A phenylalanine on a helix stands out at this site, its ring lying amid small hydrophobic residues, with charged side chains farther along the helices and a strand and loop alongside. It belongs to a putative quinol monooxygenase from Mycobacterium sp., and the binder is a nanobody.

The target, possibly one domain of the protein, is: MAANNEVVLIAEATALPGKHDDLRHAFDILVRQTRAEEGVNAFILHEARDKPGHFMLYEVYRDQSAVEAHFATAHFGAIVKALAEFAEGGVPRLTYYTETGS

The starting nanobody is: QVQLVESGGGLVQAGGSLRLSCAASGITISNYIMGWYRQAPGKERELVAGIIMNLDDTYYADSVKGRFTISRDNAKNTVYLQMNSLKPEDTAVYYCAAWDPPRTGKEYWGQGTQVTVSS

Folding the sequences together gives this model.
Amino acid sequence: MAANNEVVLIAEATALPGKHDDLRHAFDILVRQTRAEEGVNAFILHEARDKPGHFMLYEVYRDQSAVEAHFATAHFGAIVKALAEFAEGGVPRLTYYTETGS
Amino acid sequence: QVQLVESGGGLVQAGGSLRLSCAASGITISNYIMGWYRQAPGKERELVAGIIMNLDDTYYADSVKGRFTISRDNAKNTVYLQMNSLKPEDTAVYYCAAWDPPRTGKEYWGQGTQVTVSS
């Protein structure tokens, strides 16, 4: 069995009142720029159907080195600043997952 | 265990200055996103200033731009907030925060230090 080095990350953030469009715009830019990174296998933005302004990113990286490369980019720096201004709590909730192999 | 200990708060007259310190242990700040947040009574906690260490990139809330400066001393594992031209509206408990998105995604918070600006 080959080792699966992929890293799966779910990121969630909720826009502050009146900041939905600002946060959505910042995420749209992040998605476009992140797609250019070699080690990013998936980077897909979702919005909750019953919670306008609650966003979820489904992120898959080739390995931990690709995660660290993403978090060192200028466009990650830009989303950090946008989250600090437009999101509840000022940071997203990040959850790292391990594939179960089922 | 991670600890963030704020100091340097106090009472100051409007127009005055204070310098806050956040001494970190259990982490190496050069690998983190570090920030200062504040919370006034009856208000939501809000960003004051942050620094993305590996990018050497700083950012500020609009209300403090030009008056406050975030800085670091990696050798002392300490982050600072220089607060100049203080206004009564700056009165709040100031919290230091550390965030490690690429490893754990966890955020850590200090206990806070009170800043009171009188007229």

All structures and binding outcomes here are computed, not measured. Numbering runs sequentially along each chain, without an antibody scheme. Changes are always in the binder, and each variant is compared with the parent, the best design so far.

What happens when L55I in CDR2 is combined with G105D in CDR3? The variant is a poorer predicted binder. The binder's Leu55 rests against the target's Ala72, whereas isoleucine, branching nearer the backbone, only grazes Ala72 and Gly77. Asp105 presses on the target's Leu94 and Tyr96, which glycine merely brushed. Looser packing or a charge beside hydrophobic groups could be the cost.

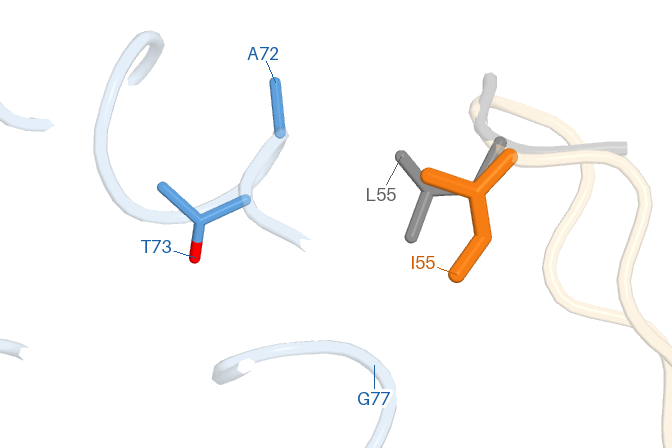
L55I near the target's Ala72, Thr73 and Gly77, with the old side chain gray, the new one orange and target residues blue. Here and below, any dashes link polar atoms that lie close in one sampled model; some don't hold up in repeat predictions, and the text doesn't count them.

How do I52S and N54M, both in CDR2, fare? Together they are expected to hurt. Met54 packs against the target's Phe71 and Ala72, which asparagine scarcely reached, but Ser52 gives up isoleucine's hold on Gly77 and Val80. Losing that hydrophobic cover may outweigh the gain.

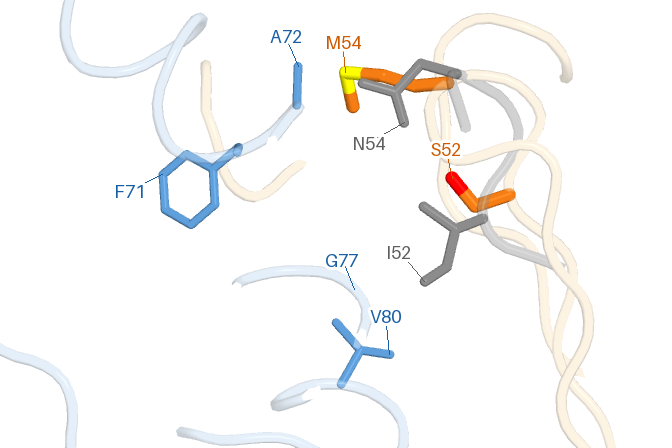
I52S and N54M beside the target's Phe71, Ala72, Gly77 and Val80.

What about I33M in CDR1 with D57G in CDR2? The pair is predicted to diminish binding sharply. Methionine keeps isoleucine's contacts with the target's Phe76 and Val80, while glycine removes the salt bridge to Lys81, and the binder's Tyr59 slips off Val80. The missing charge pair is a plausible cause, though neither change is isolated.

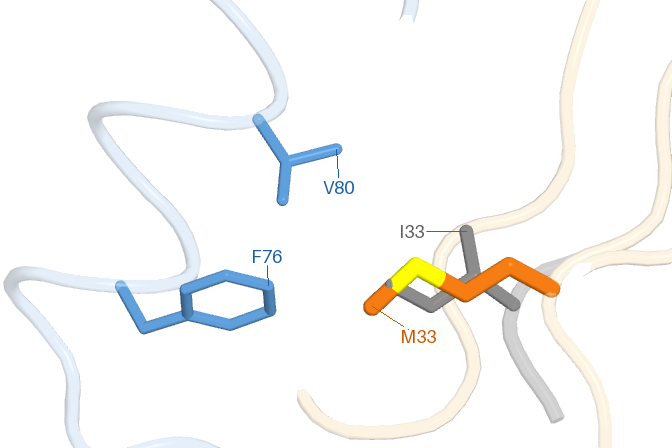
I33M beside the target's Phe76 and Val80.

Suppose I52H in CDR2 comes with P101S in CDR3? This is a far poorer predicted binder. In the parent, Ile52 covers the target's Gly77 and Val80, while Pro101 lies against Phe71 and Phe76 and makes a backbone hydrogen bond to Tyr96. Both replacements are more polar, but the variant cannot be placed reliably on the target, so its contacts offer no explanation.

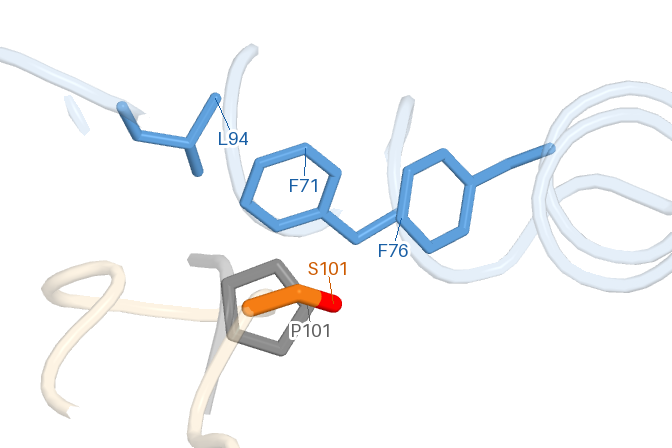
P101S with the target's Phe71, Phe76 and Leu94.

What does Y59D in CDR2 do alone? It is expected to hurt badly. The binder's tyrosine spans the target's Val80, Lys81 and Ala84, while aspartate reaches only Lys81. A short acid apparently cannot replace a broad ring, even beside a lysine.

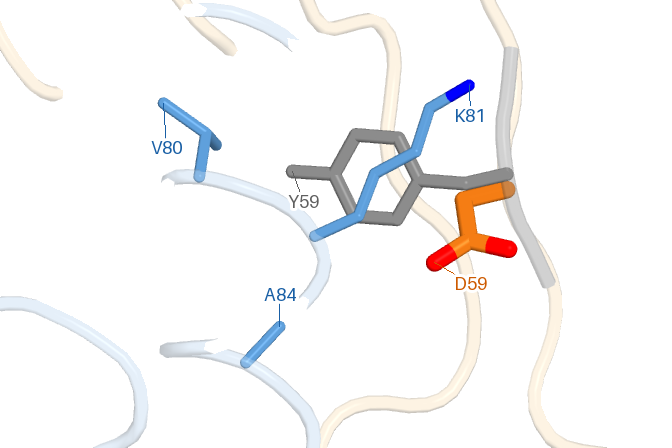
Y59D facing the target's Val80, Lys81 and Ala84.

And if I33H is paired with D57E? The result is a poorer predicted binder. His33 still meets the target's Phe76 and Val80, and Glu57 keeps the Lys81 salt bridge, but the binder's Ile52 loses Val80. A polar ring may sit poorly on this hydrophobic patch.

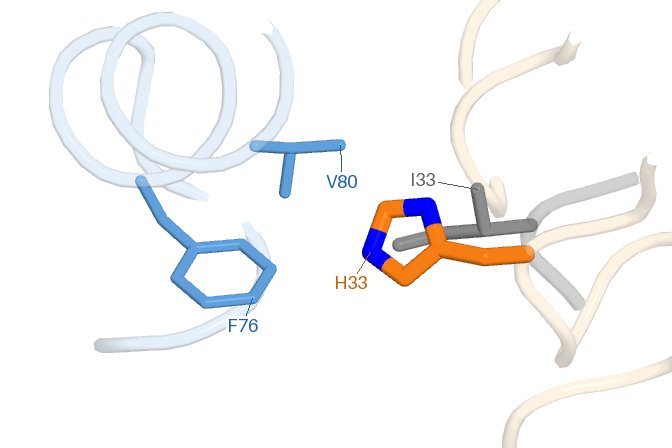
I33H next to the target's Phe76 and Val80.

Where does Y59Q lead? It is predicted to diminish binding. Glutamine, like aspartate, touches the target's Lys81 and leaves Val80 and Ala84, so the trouble at this position seems to go beyond charge.

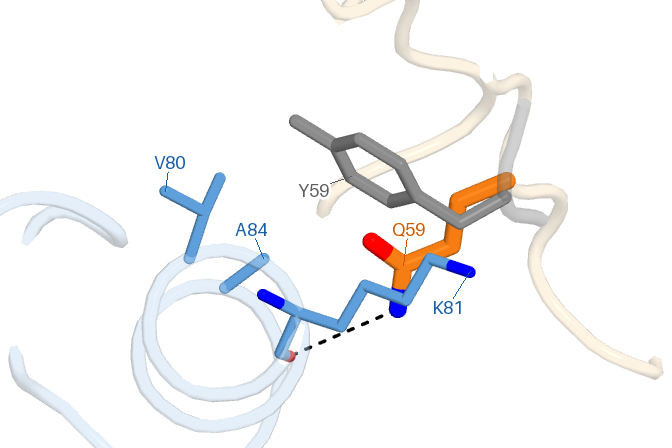
Y59Q facing the target's Val80, Lys81 and Ala84.

What, then, of Y59W? It is expected to hurt as well. Tryptophan retains the target's Val80 and Lys81 but misses Ala84. All three replacements lose that contact, suggesting that tyrosine's shape suits this stretch of helix.

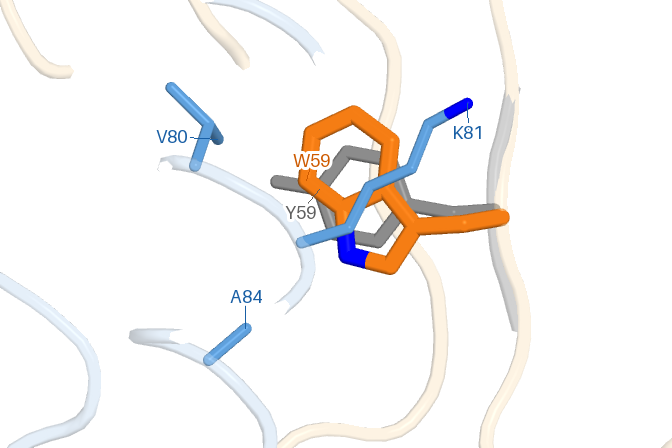
Y59W facing the target's Val80, Lys81 and Ala84.

How does the binder respond to I33V with N54F? The variant is a better predicted binder and becomes the parent. Val33 withdraws from the target's Phe76 and only skims Val80, while Phe54 packs on Phe76, which asparagine did not. The binder's Tyr37 and Glu107 also gain contacts with the target's Gly90 and Val91, respectively. One ring meeting another is an attractive explanation, but the two changes share the credit.

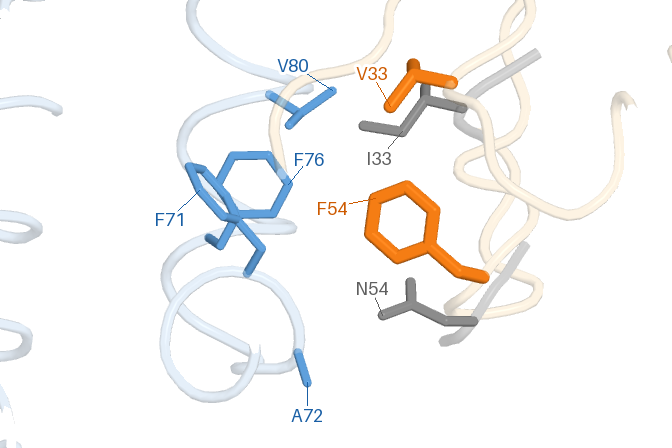
I33V and N54F around the target's Phe71, Ala72, Phe76 and Val80.

What follows from P102I in CDR3? It is predicted to boost binding and is carried forward. Isoleucine keeps proline's packing on the target's Phe71 and its backbone hydrogen bonds to Gln64 and Tyr96. The binder's Phe54 now reaches Phe71 too, so the benefit may come from how the neighbouring loops settle.

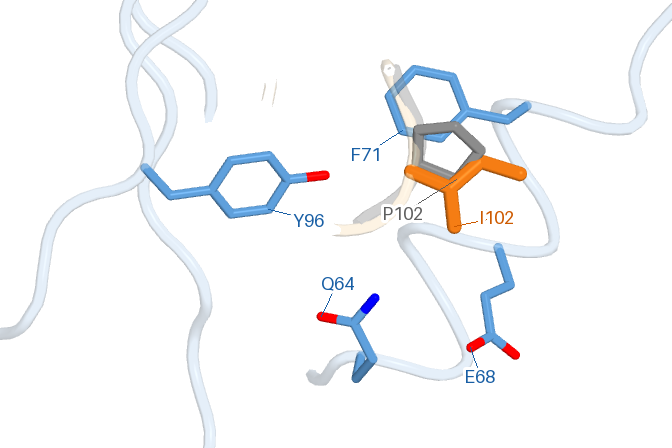
P102I among the target's Gln64, Glu68, Phe71 and Tyr96.

What do I102L and T104V do to CDR3? They are expected to hurt. Leu102 packs on the target's Glu68 and Phe71 but loses both backbone hydrogen bonds. Val104 sits closer to Tyr96 than threonine did, and the binder's Gly105 gains a backbone bond to the target's Leu94. The loop appears to shift, with the new contacts failing to repay the old.

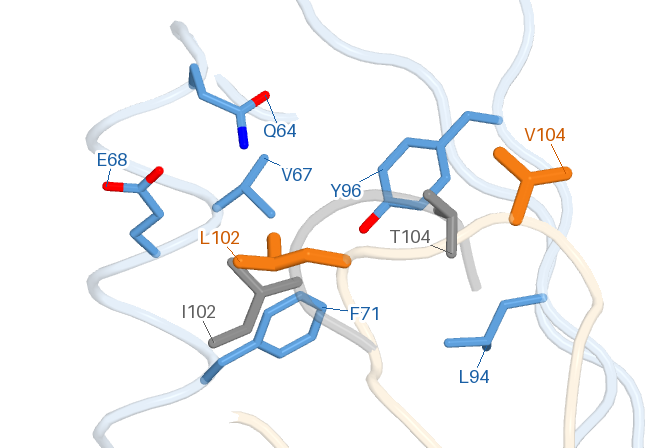
I102L and T104V near the target's Gln64, Glu68, Phe71, Leu94 and Tyr96.

How about R103Y with E107L, also in CDR3? This pair is expected to help, and both changes enter the parent. Arg103, initially salt-bridged to the target's Glu68, by now only brushes Tyr96. Tyrosine packs along Gln64 and Glu68, hydrogen-bonds to Glu68 and makes a backbone bond to Tyr96. Leu107 keeps glutamate's contact with the target's Val91, a more natural partner for a hydrophobic side chain. Either change could contribute.

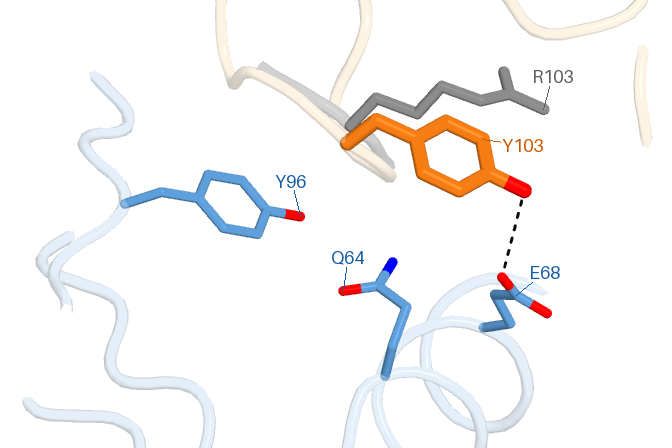
R103Y beside the target's Gln64, Glu68 and Tyr96.

What does D57E do by itself? Predicted binding is essentially unchanged, and the parent stays. The longer acid keeps the salt bridge to the target's Lys81 and adds some packing there. This hints that histidine was the liability in the earlier pairing with I33H, although the parent differed then.

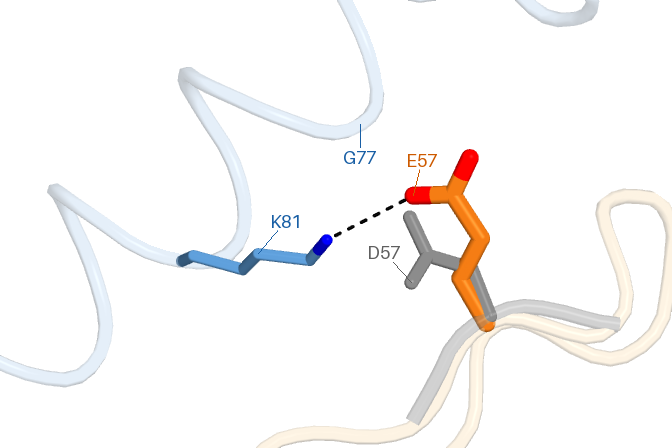
D57E near the target's Gly77 and Lys81.

And D57E together with W99L in CDR3? The variant is about as good a predicted binder as the parent, which is retained. The bridge to the target's Lys81 persists, and leucine holds Pro92 and Leu94 while giving up tryptophan's contacts with Phe76 and Val91. Other binder residues touch both, perhaps cushioning the loss.

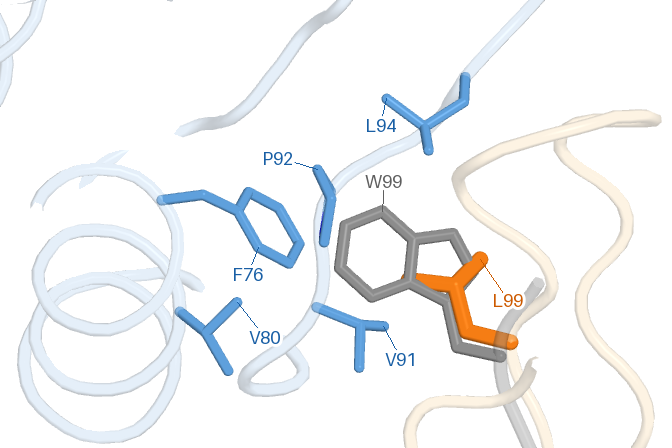
W99L with the target's Phe76, Val80, Val91, Pro92 and Leu94.

What is the effect of T58A in CDR2? It is expected neither to help nor to hurt, and is not kept. Threonine hardly reaches the target's Lys81 and alanine has no lasting contact, so little seems to be at stake.

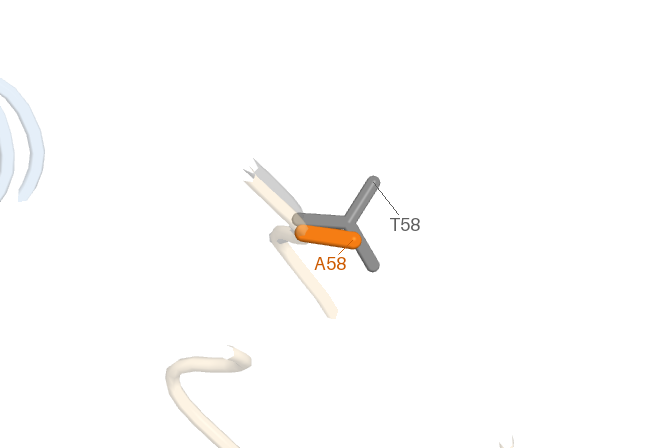
T58A, with no target residue close enough to be drawn.

What if Y32L in CDR1 accompanies W99L? Predicted binding stays about level, and the parent stands. Neither side chain at position 32 engages the target steadily. Leu99 again keeps only the target's Pro92 and Leu94, while the binder's Val33 picks up Phe76.

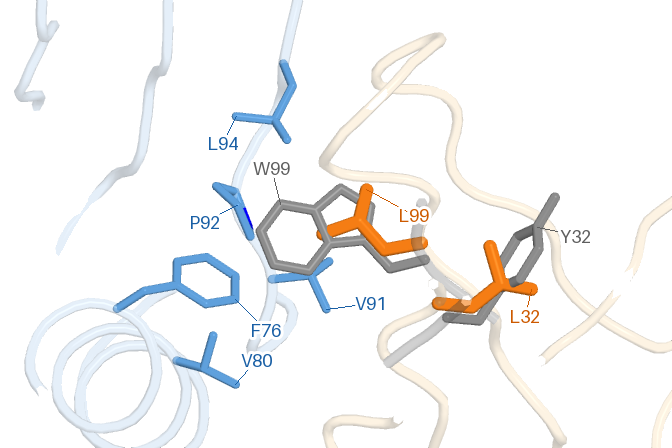
Y32L and W99L, shown with the target's Phe76, Val80, Val91, Pro92 and Leu94.

How does F54L combine with I102L? The two are predicted to diminish binding. Leu54 loses the ring's contacts with the target's Phe71 and Phe76. Leu102 preserves isoleucine's contacts this time, hydrogen bonds included, though the binder's Tyr103 stops packing on the target's Glu68. The lost ring is the likelier cause, but both variants carrying Leu102 fall short.

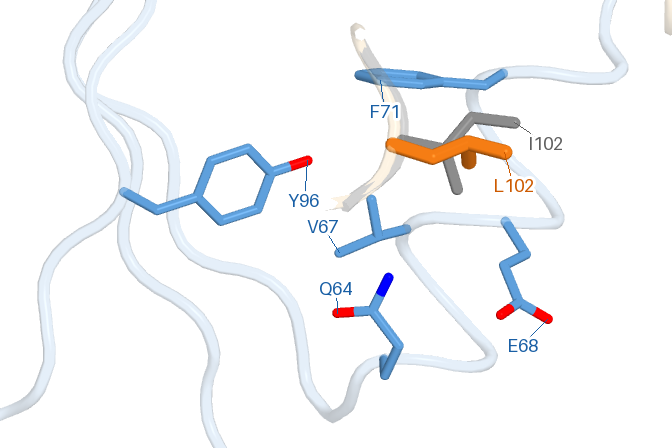
I102L among the target's Gln64, Val67, Glu68, Phe71 and Tyr96.

The best design overall carries I33V, N54F, P102I, R103Y and E107L. It is a far better predicted binder than the start, with a confidently modelled interface.

Its sequence is: QVQLVESGGGLVQAGGSLRLSCAASGITISNYVMGWYRQAPGKERELVAGIIMFLDDTYYADSVKGRFTISRDNAKNTVYLQMNSLKPEDTAVYYCAAWDPIYTGKLYWGQGTQVTVSS

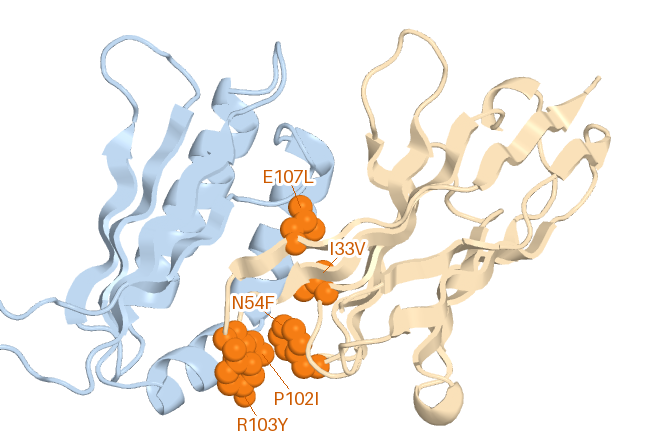
The final complex, with the target pale blue, the binder pale orange and side chains that differ from the start as orange spheres.

So what does this target want? The predictions favor hydrophobic cover over its Phe71, Phe76 and Val80, supplied by the binder's Ile52, Phe54 and Pro101, with Leu55 on the target's Ala72. They favor tyrosine at binder position 59, spanning Val80 to Ala84, and either acid at 57, facing Lys81. In CDR3 they favor Ile102 and Tyr103, whose backbones bond to the target's Tyr96 while the tyrosine side chain engages Glu68, and Leu107 against Val91. Binder position 99 accepts tryptophan or leucine, and 32 and 58 appear to matter little.

The clearest thing to avoid is replacing the binder's Tyr59. With less certainty, because these changes came in pairs, the predictions also argue against polar residues at 33, 52 or 101, removing the acid at 57, and leucine at 54 or 102.